# Mutating an antibody against a UmuC domain-containing protein

The target is a UmuC domain-containing protein from malvids, possibly just one domain of it.

Target sequence: MPGFIACKLCPELIFVPTDFKKYNYYSDLTRKVFRNYDPNFMAASLDEAYLDITEVCRERGITSAEIAEELRSRVYEETGLTCSAGVAANRLLAKVLLDVS

Starting antibody Fv, with heavy and light chains each numbered sequentially: VH: DVQLQESGPSLVKPSQTLSLTCSVTGDSIEYRYRSWIRKFPGNRLEYMGYVGYGGGPSYNPSLKSRISITRDTSKNQYYLDLNSVTTEDTATYYCANPPLKYWGQGTLVTVSA VL: DIVLTQSPATLSVTPGNSVSLSCRASQSISTFLHWYQQKSHESPRLLIKYASIRESGIPSRFRGRGRGTRFRLSINSVETEDFGMYFCQQSRSHPPTFGGGTKLEIK

Predicted starting complex, target first:
């Protein structure tokens, strides 16, 4: 079954700076993590993306919720930043769940 | 390539403060959290804590506020201070990079009168 | 704290044979289980992350499986460089904790 994640970085300590070097650094690290789950993920911005995790869930025999928790953990390990995630069977609902959280 | 190197005294007397430095090359410590782990005699590993970008440190509760992990981004170094040591703090101390892929070589610290 | 129990404590094997190492968690840690190898006088080396993901540069003879509370590390056709200590570590709950290790030694 299709599984999608809408993910948004939460840079709690980098609120306002126009330091593109810092934003690109964290974005690059985060995107390297995302490619392990969906090599064709859709980047909506430097801090937001949509991933189709259908294949990785099938290959690893684990649920989309488990993949989302793992993905958030790996982003935190690589960047020190937290991220929010909405998980659903399609991108629209995943985005709705991300926005409510 | 990322490399980490621990430095500091190999012998510390009980009740003193153990102070170690981790020097990092090949990556900036400014943007990522950095950890200390120790290995006791008998092969028991303990995660001690970390210090991170923009955030305060996070410590293993078992160290009961004896621990302080700090950093100096201009020197690309981070530090471990462990207060009021006892012989039970004798261990090999490692600095490590997330996600614990990169480890220093380790430094044995003996706490002995 | 989450307790990780590794078994067996020591595993003797003739090179060329295959082995399986066990790690059990005192409560569910989902897939947040990582495997390290540590040879004498060396630092730990990350082998497997998140139960089943092999770290780059790790030979394919190392395979991880499991989720929840039960995890296994398999080594197919053990080579002489594989002898040493193997540790599991969880990252689901603070503080991260390690298992007590399994010593893999030549038979």

Every structure and binding effect here is a computed prediction, not a measurement.

1. How does light T31N alter the way the antibody recognises the target? Predicted recognition worsens. In CDR-L1, light T31 rests against target I62 and hydrogen-bonds to target E70. The mutant cannot be placed reliably, so it is only an inference that threonine's branched shape and hydroxyl suit these neighbours better. The starting design remains the template, our best so far.

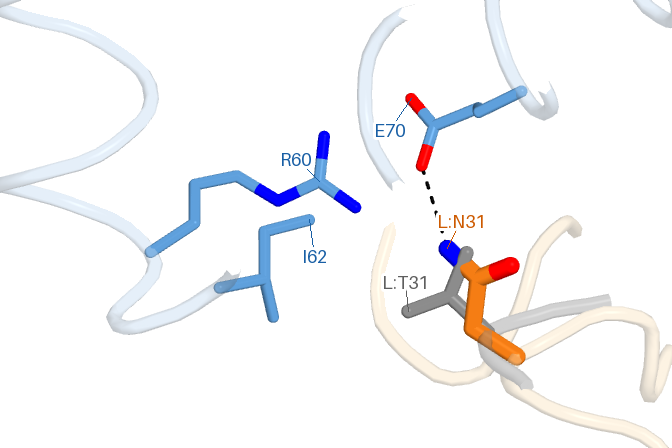
Light T31N beside target R60, I62 and E70, with the old side chain gray, the new one orange and target residues blue. Here and below, any dashes link polar atoms that lie close in one sampled model; the text goes by what most predictions agree on, which may be fewer bonds.

2. How does heavy Y33N compare with the template in affinity? The two are predicted to match closely. This CDR-H1 tyrosine lies against target Y76 and E77, whereas asparagine hydrogen-bonds to target Y76. The polar contact may make up for the lost packing. The template stays.

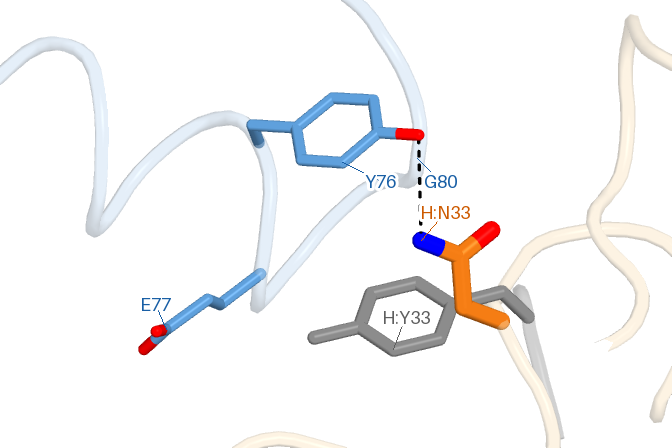
Heavy Y33N near target Y76, E77 and G80.

3. Are heavy Y33E, heavy Y53N and light T31F together a gain, a loss or a wash? A large predicted loss, with no dependable binding geometry. Glutamate could be repelled by target E77, phenylalanine cannot keep the hydrogen bond to target E70, and asparagine removes a ring from target Y26. This round cannot separate those effects, and the combination is dropped.

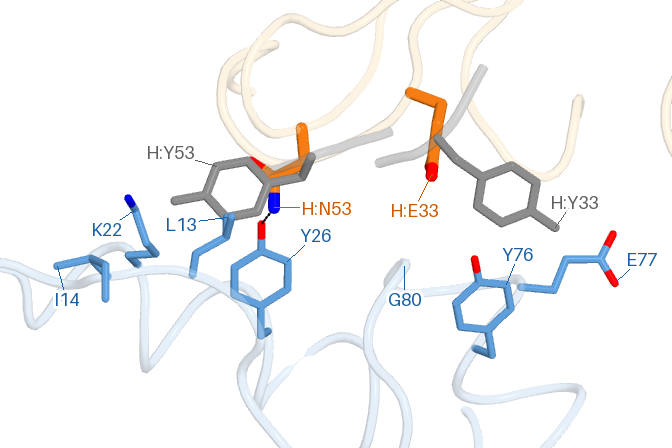
Heavy Y53N and Y33E with nearby target residues, including K22, Y26, Y76 and E77.

4. What happens to predicted affinity with heavy Y53N alone? It rises. The CDR-H2 tyrosine hydrogen-bonds to target K22 and leans on target Y26. Asparagine instead hydrogen-bonds to target Y26 and the T79 backbone while nestling against target I14 and G80, suggesting that a smaller side chain fits better here. Heavy R32, light Y50 and light R67 also gain contacts. This becomes the template.

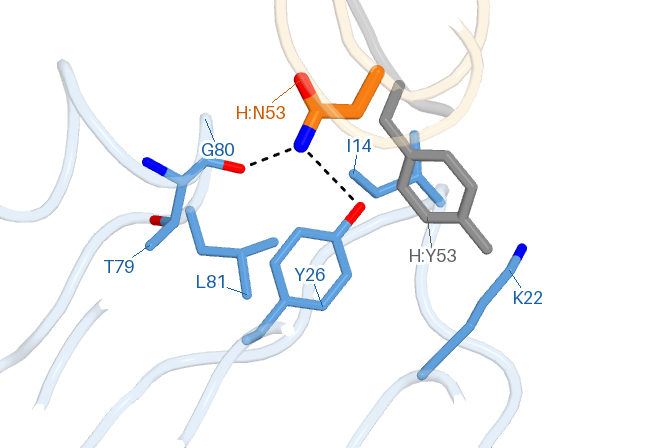
Heavy Y53N among target I14, K22, Y26, T79, G80 and L81.

5. Is light Y50L at least as good as the template? No, its predicted binding falls far short, so tyrosine stays. This CDR-L2 residue spreads across target E70, S73, R74 and E77, hydrogen-bonding to S73 and E77 and making a backbone hydrogen bond with target R60. The mutant yields no trustworthy pose, but leucine plausibly lacks the reach and polarity to cover that stretch of helix.

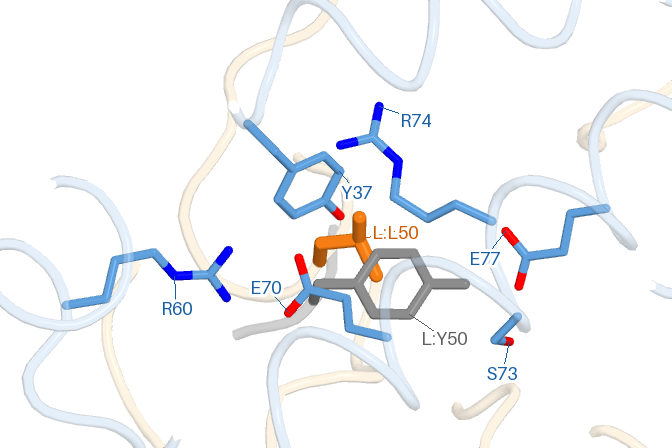
Light Y50L with target R60, E70, S73, R74 and E77.

6. What does light F32L do to recognition of the target? Modelled recognition improves, and the mutation joins the template. In CDR-L1, phenylalanine touches target E69, E70 and S73, while leucine keeps only the last two. Light Y50 also loses its contacts with target S73, and heavy R32 its packing against target E78. These losses do not explain the improvement.

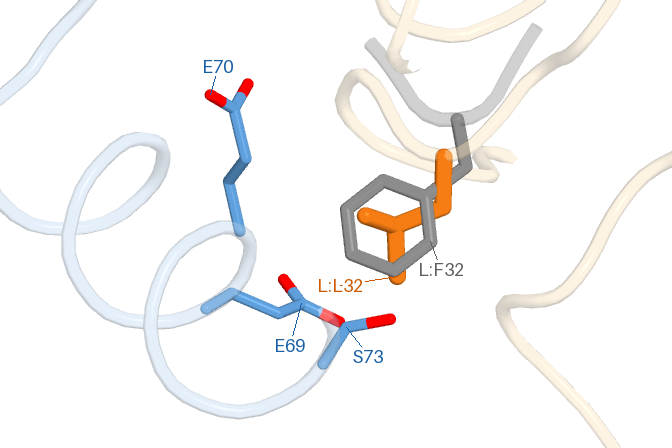
Light F32L next to target E69, E70 and S73.

7. How does light S52D measure up to the template? Its expected affinity is about the same. The CDR-L2 serine already hydrogen-bonds to target R60, and aspartate turns that into a salt bridge. The cost of pulling water away from the charges may cancel their attraction. Serine is kept.

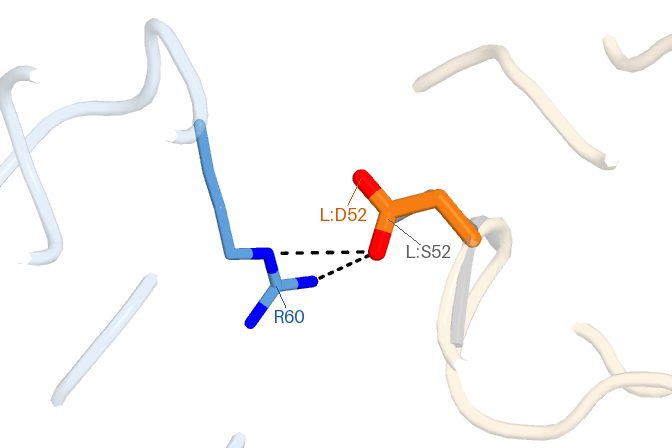
Light S52D beside target R60.

8. Is heavy G54S a gain, a loss or a wash? A predicted wash. This CDR-H2 glycine has no lasting contact with the target, and serine only grazes target L13, probably too lightly to matter. The template is unchanged.

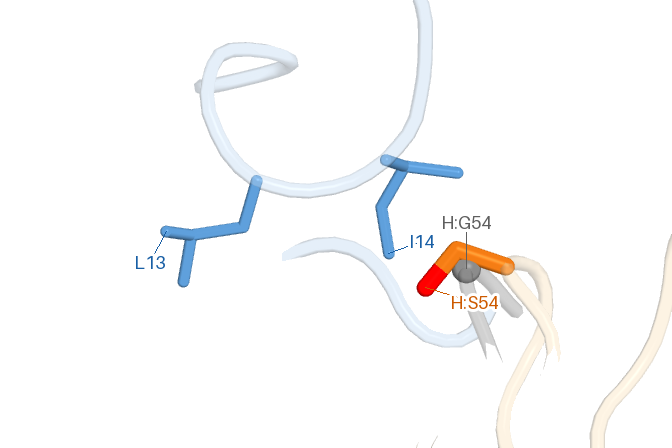
Heavy G54S near target L13 and I14.

9. How does predicted affinity respond to heavy S28I, heavy P99A and light P96K together? It rises, and all three enter the template. In CDR-L3, light K96 forms a salt bridge with target E77 where proline had no stable contact. In CDR-H3, heavy P99 sits against target E77 and E78, which alanine merely brushes. Heavy position 28, in CDR-H1, has no steady contact either way, while light R67 gains a hydrogen bond to the target G61 backbone. The new charge pair is an appealing explanation, but no variant isolates it.

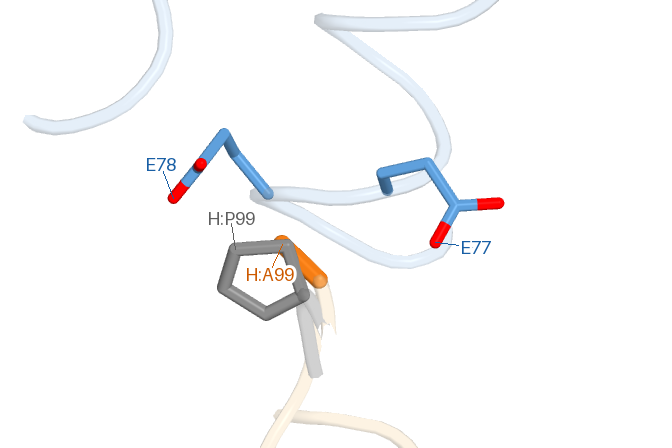
Heavy P99A beside target E77 and E78.

10. Does light I53L clear the bar set by the template? It roughly matches it in predicted binding, without replacing it. Both side chains lie against target R60 from CDR-L2, so this contact seems indifferent to where the hydrocarbon branches.

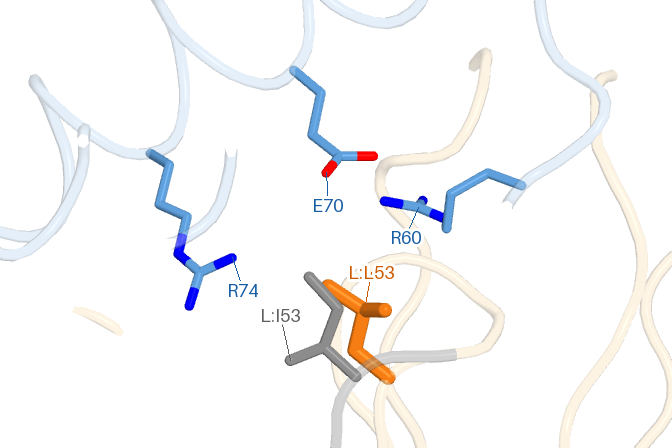
Light I53L with target R60, E70 and R74.

11. How do heavy Y31G, heavy Y33L and light R92K alter recognition? Predicted recognition is essentially unchanged, and the template stands. In CDR-H1, glycine gives up tyrosine's packing against target K22, Y25 and Y26. Leucine loses a hydrogen bond to target E77 but touches target Y76, E77 and G80. In CDR-L3, lysine preserves the salt bridge to target E69, which also gains a hydrogen bond from light S30. Heavy N53 loses its bond to the target T79 backbone. Gains may be offsetting losses.

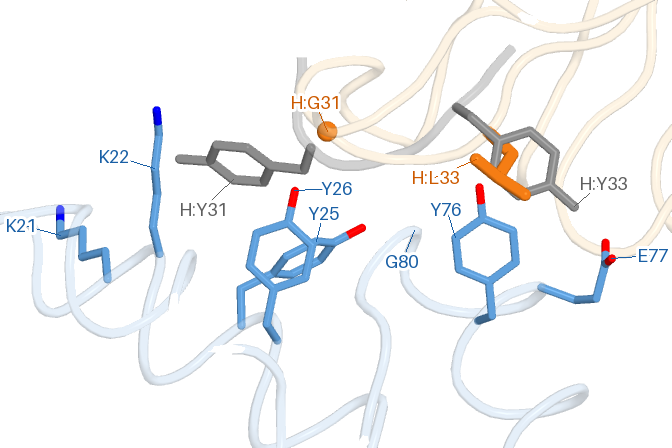
Heavy Y31G and Y33L with target K22, Y25, Y26, Y76, E77 and G80.

12. How does a variant with heavy D27I, heavy R32W and light Y50K compare with the template? Its computed affinity falls far short, and it is discarded. In CDR-H1, isoleucine cannot reproduce aspartate's hydrogen bond to target Y25, nor tryptophan arginine's salt bridge to target E78. Lysine replaces a ring lying on target E70 and R74 with a charge that R74 might repel. With three mutations and no reliable pose, the cause remains open.

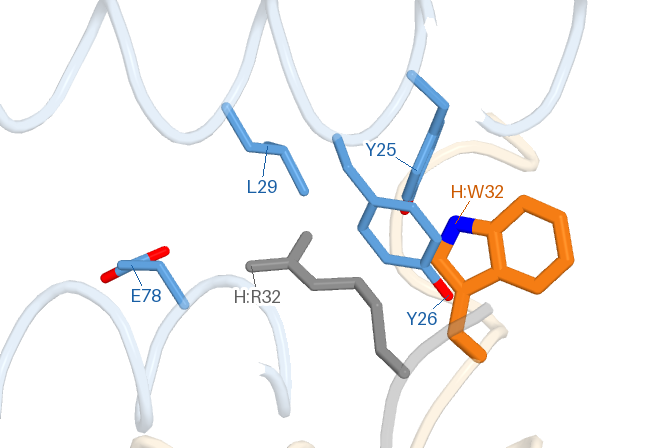
Heavy R32W, laid onto the earlier design's pose, near target Y25, Y26, L29 and E78.

13. Heavy N53L: gain, loss or wash? A wash in predicted binding, so asparagine stays. Leucine trades the hydrogen bonds to target Y26 and T79 for packing among target I14, G80 and L81, and heavy E30 loses its salt bridge to target K22. This patch apparently accepts either polar or greasy side chains of this size.

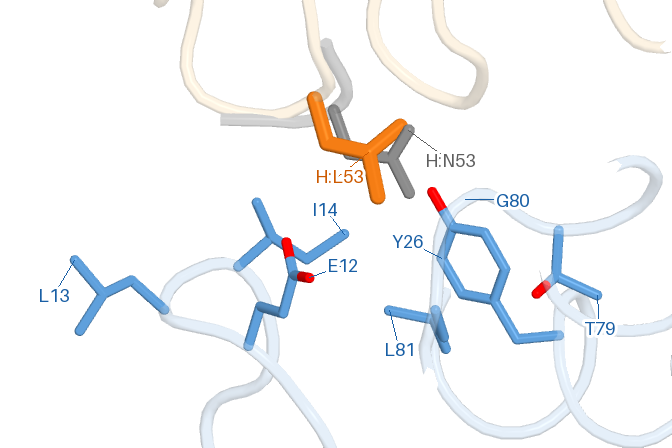
Heavy N53L among target I14, Y26, T79, G80 and L81.

14. What change in predicted affinity follows heavy R32K? It holds steady. Arginine lies along target Y25, L29 and E78, pairing with E78's charge and hydrogen-bonding to its backbone. Lysine only skims those residues, so the contacts do not explain the tie, though keeping a positive charge nearby may be enough. Arginine remains.

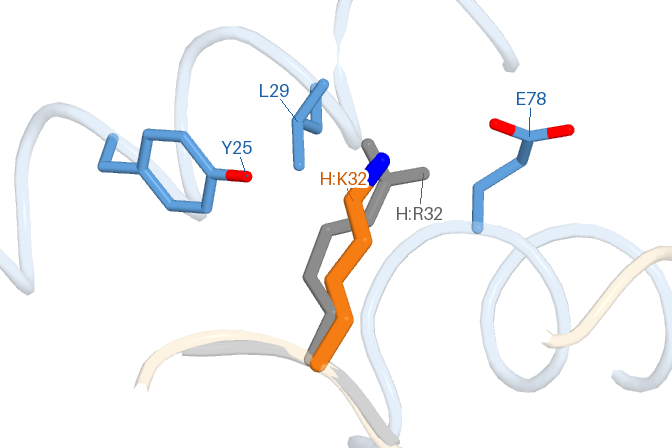
Heavy R32K beside target Y25, L29 and E78.

15. Are heavy R32K, heavy N53L and light R92K together at least as good as the template? Yes, they are predicted to roughly match it, though they are not adopted. Heavy K32 loosens the contact with target E78, heavy L53 swaps hydrogen bonds for packing against target L13, G80 and L81, and light K92 keeps the bridge to target E69. New contacts from heavy Y33 to target Y76 and light S30 to target E69 may help compensate.

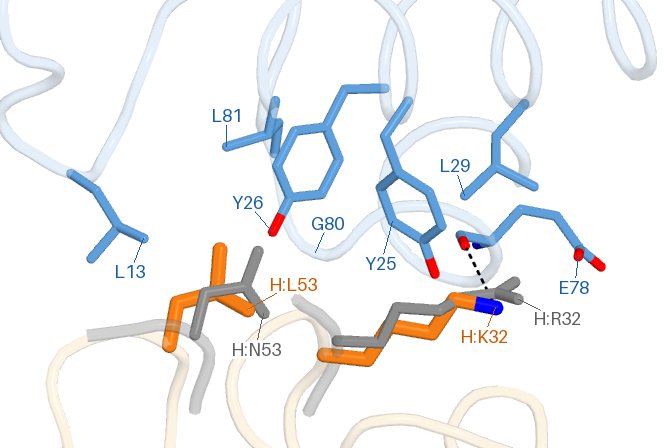
Heavy N53L and R32K with target L13, Y25, Y26, L29, E78, G80 and L81.

The best design is the template from round 9, carrying heavy S28I, Y53N and P99A with light F32L and P96K. It is predicted to bind far better than the start, with moderate confidence in the modelled interface.

Final sequence: VH: DVQLQESGPSLVKPSQTLSLTCSVTGDIIEYRYRSWIRKFPGNRLEYMGYVGNGGGPSYNPSLKSRISITRDTSKNQYYLDLNSVTTEDTATYYCANPALKYWGQGTLVTVSA VL: DIVLTQSPATLSVTPGNSVSLSCRASQSISTLLHWYQQKSHESPRLLIKYASIRESGIPSRFRGRGRGTRFRLSINSVETEDFGMYFCQQSRSHPKTFGGGTKLEIK

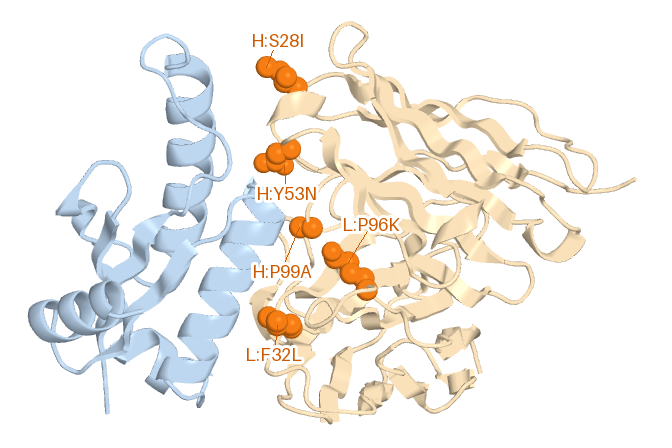
The final complex, with the target pale blue, the antibody pale orange and side chains that differ from the start as orange spheres.

What does this target want from a binder? The predictions favor positive side chains along its acidic helix: light R67, light R92, light K96 and heavy R32 meet target E66, E69, E77 and E78, respectively. Lysine is tolerated at heavy 32 and, within combinations, at light 92. They also favor tyrosine at light 50, threonine at light 31, leucine over phenylalanine at light 32, and a medium-sized residue, asparagine or leucine, at heavy 53.

Heavy D27, E30 and Y31 offer acidic and aromatic side chains to target K22, Y25 and Y26, though none is tested alone. Heavy 33 and 54 and light 52 and 53 allow some variation without predicted benefit. The predictions argue against light T31N and especially light Y50L. Less certainly, since the evidence comes from combined mutations, they discourage placing an acid beside target E77 or removing the positive charge beside target E78.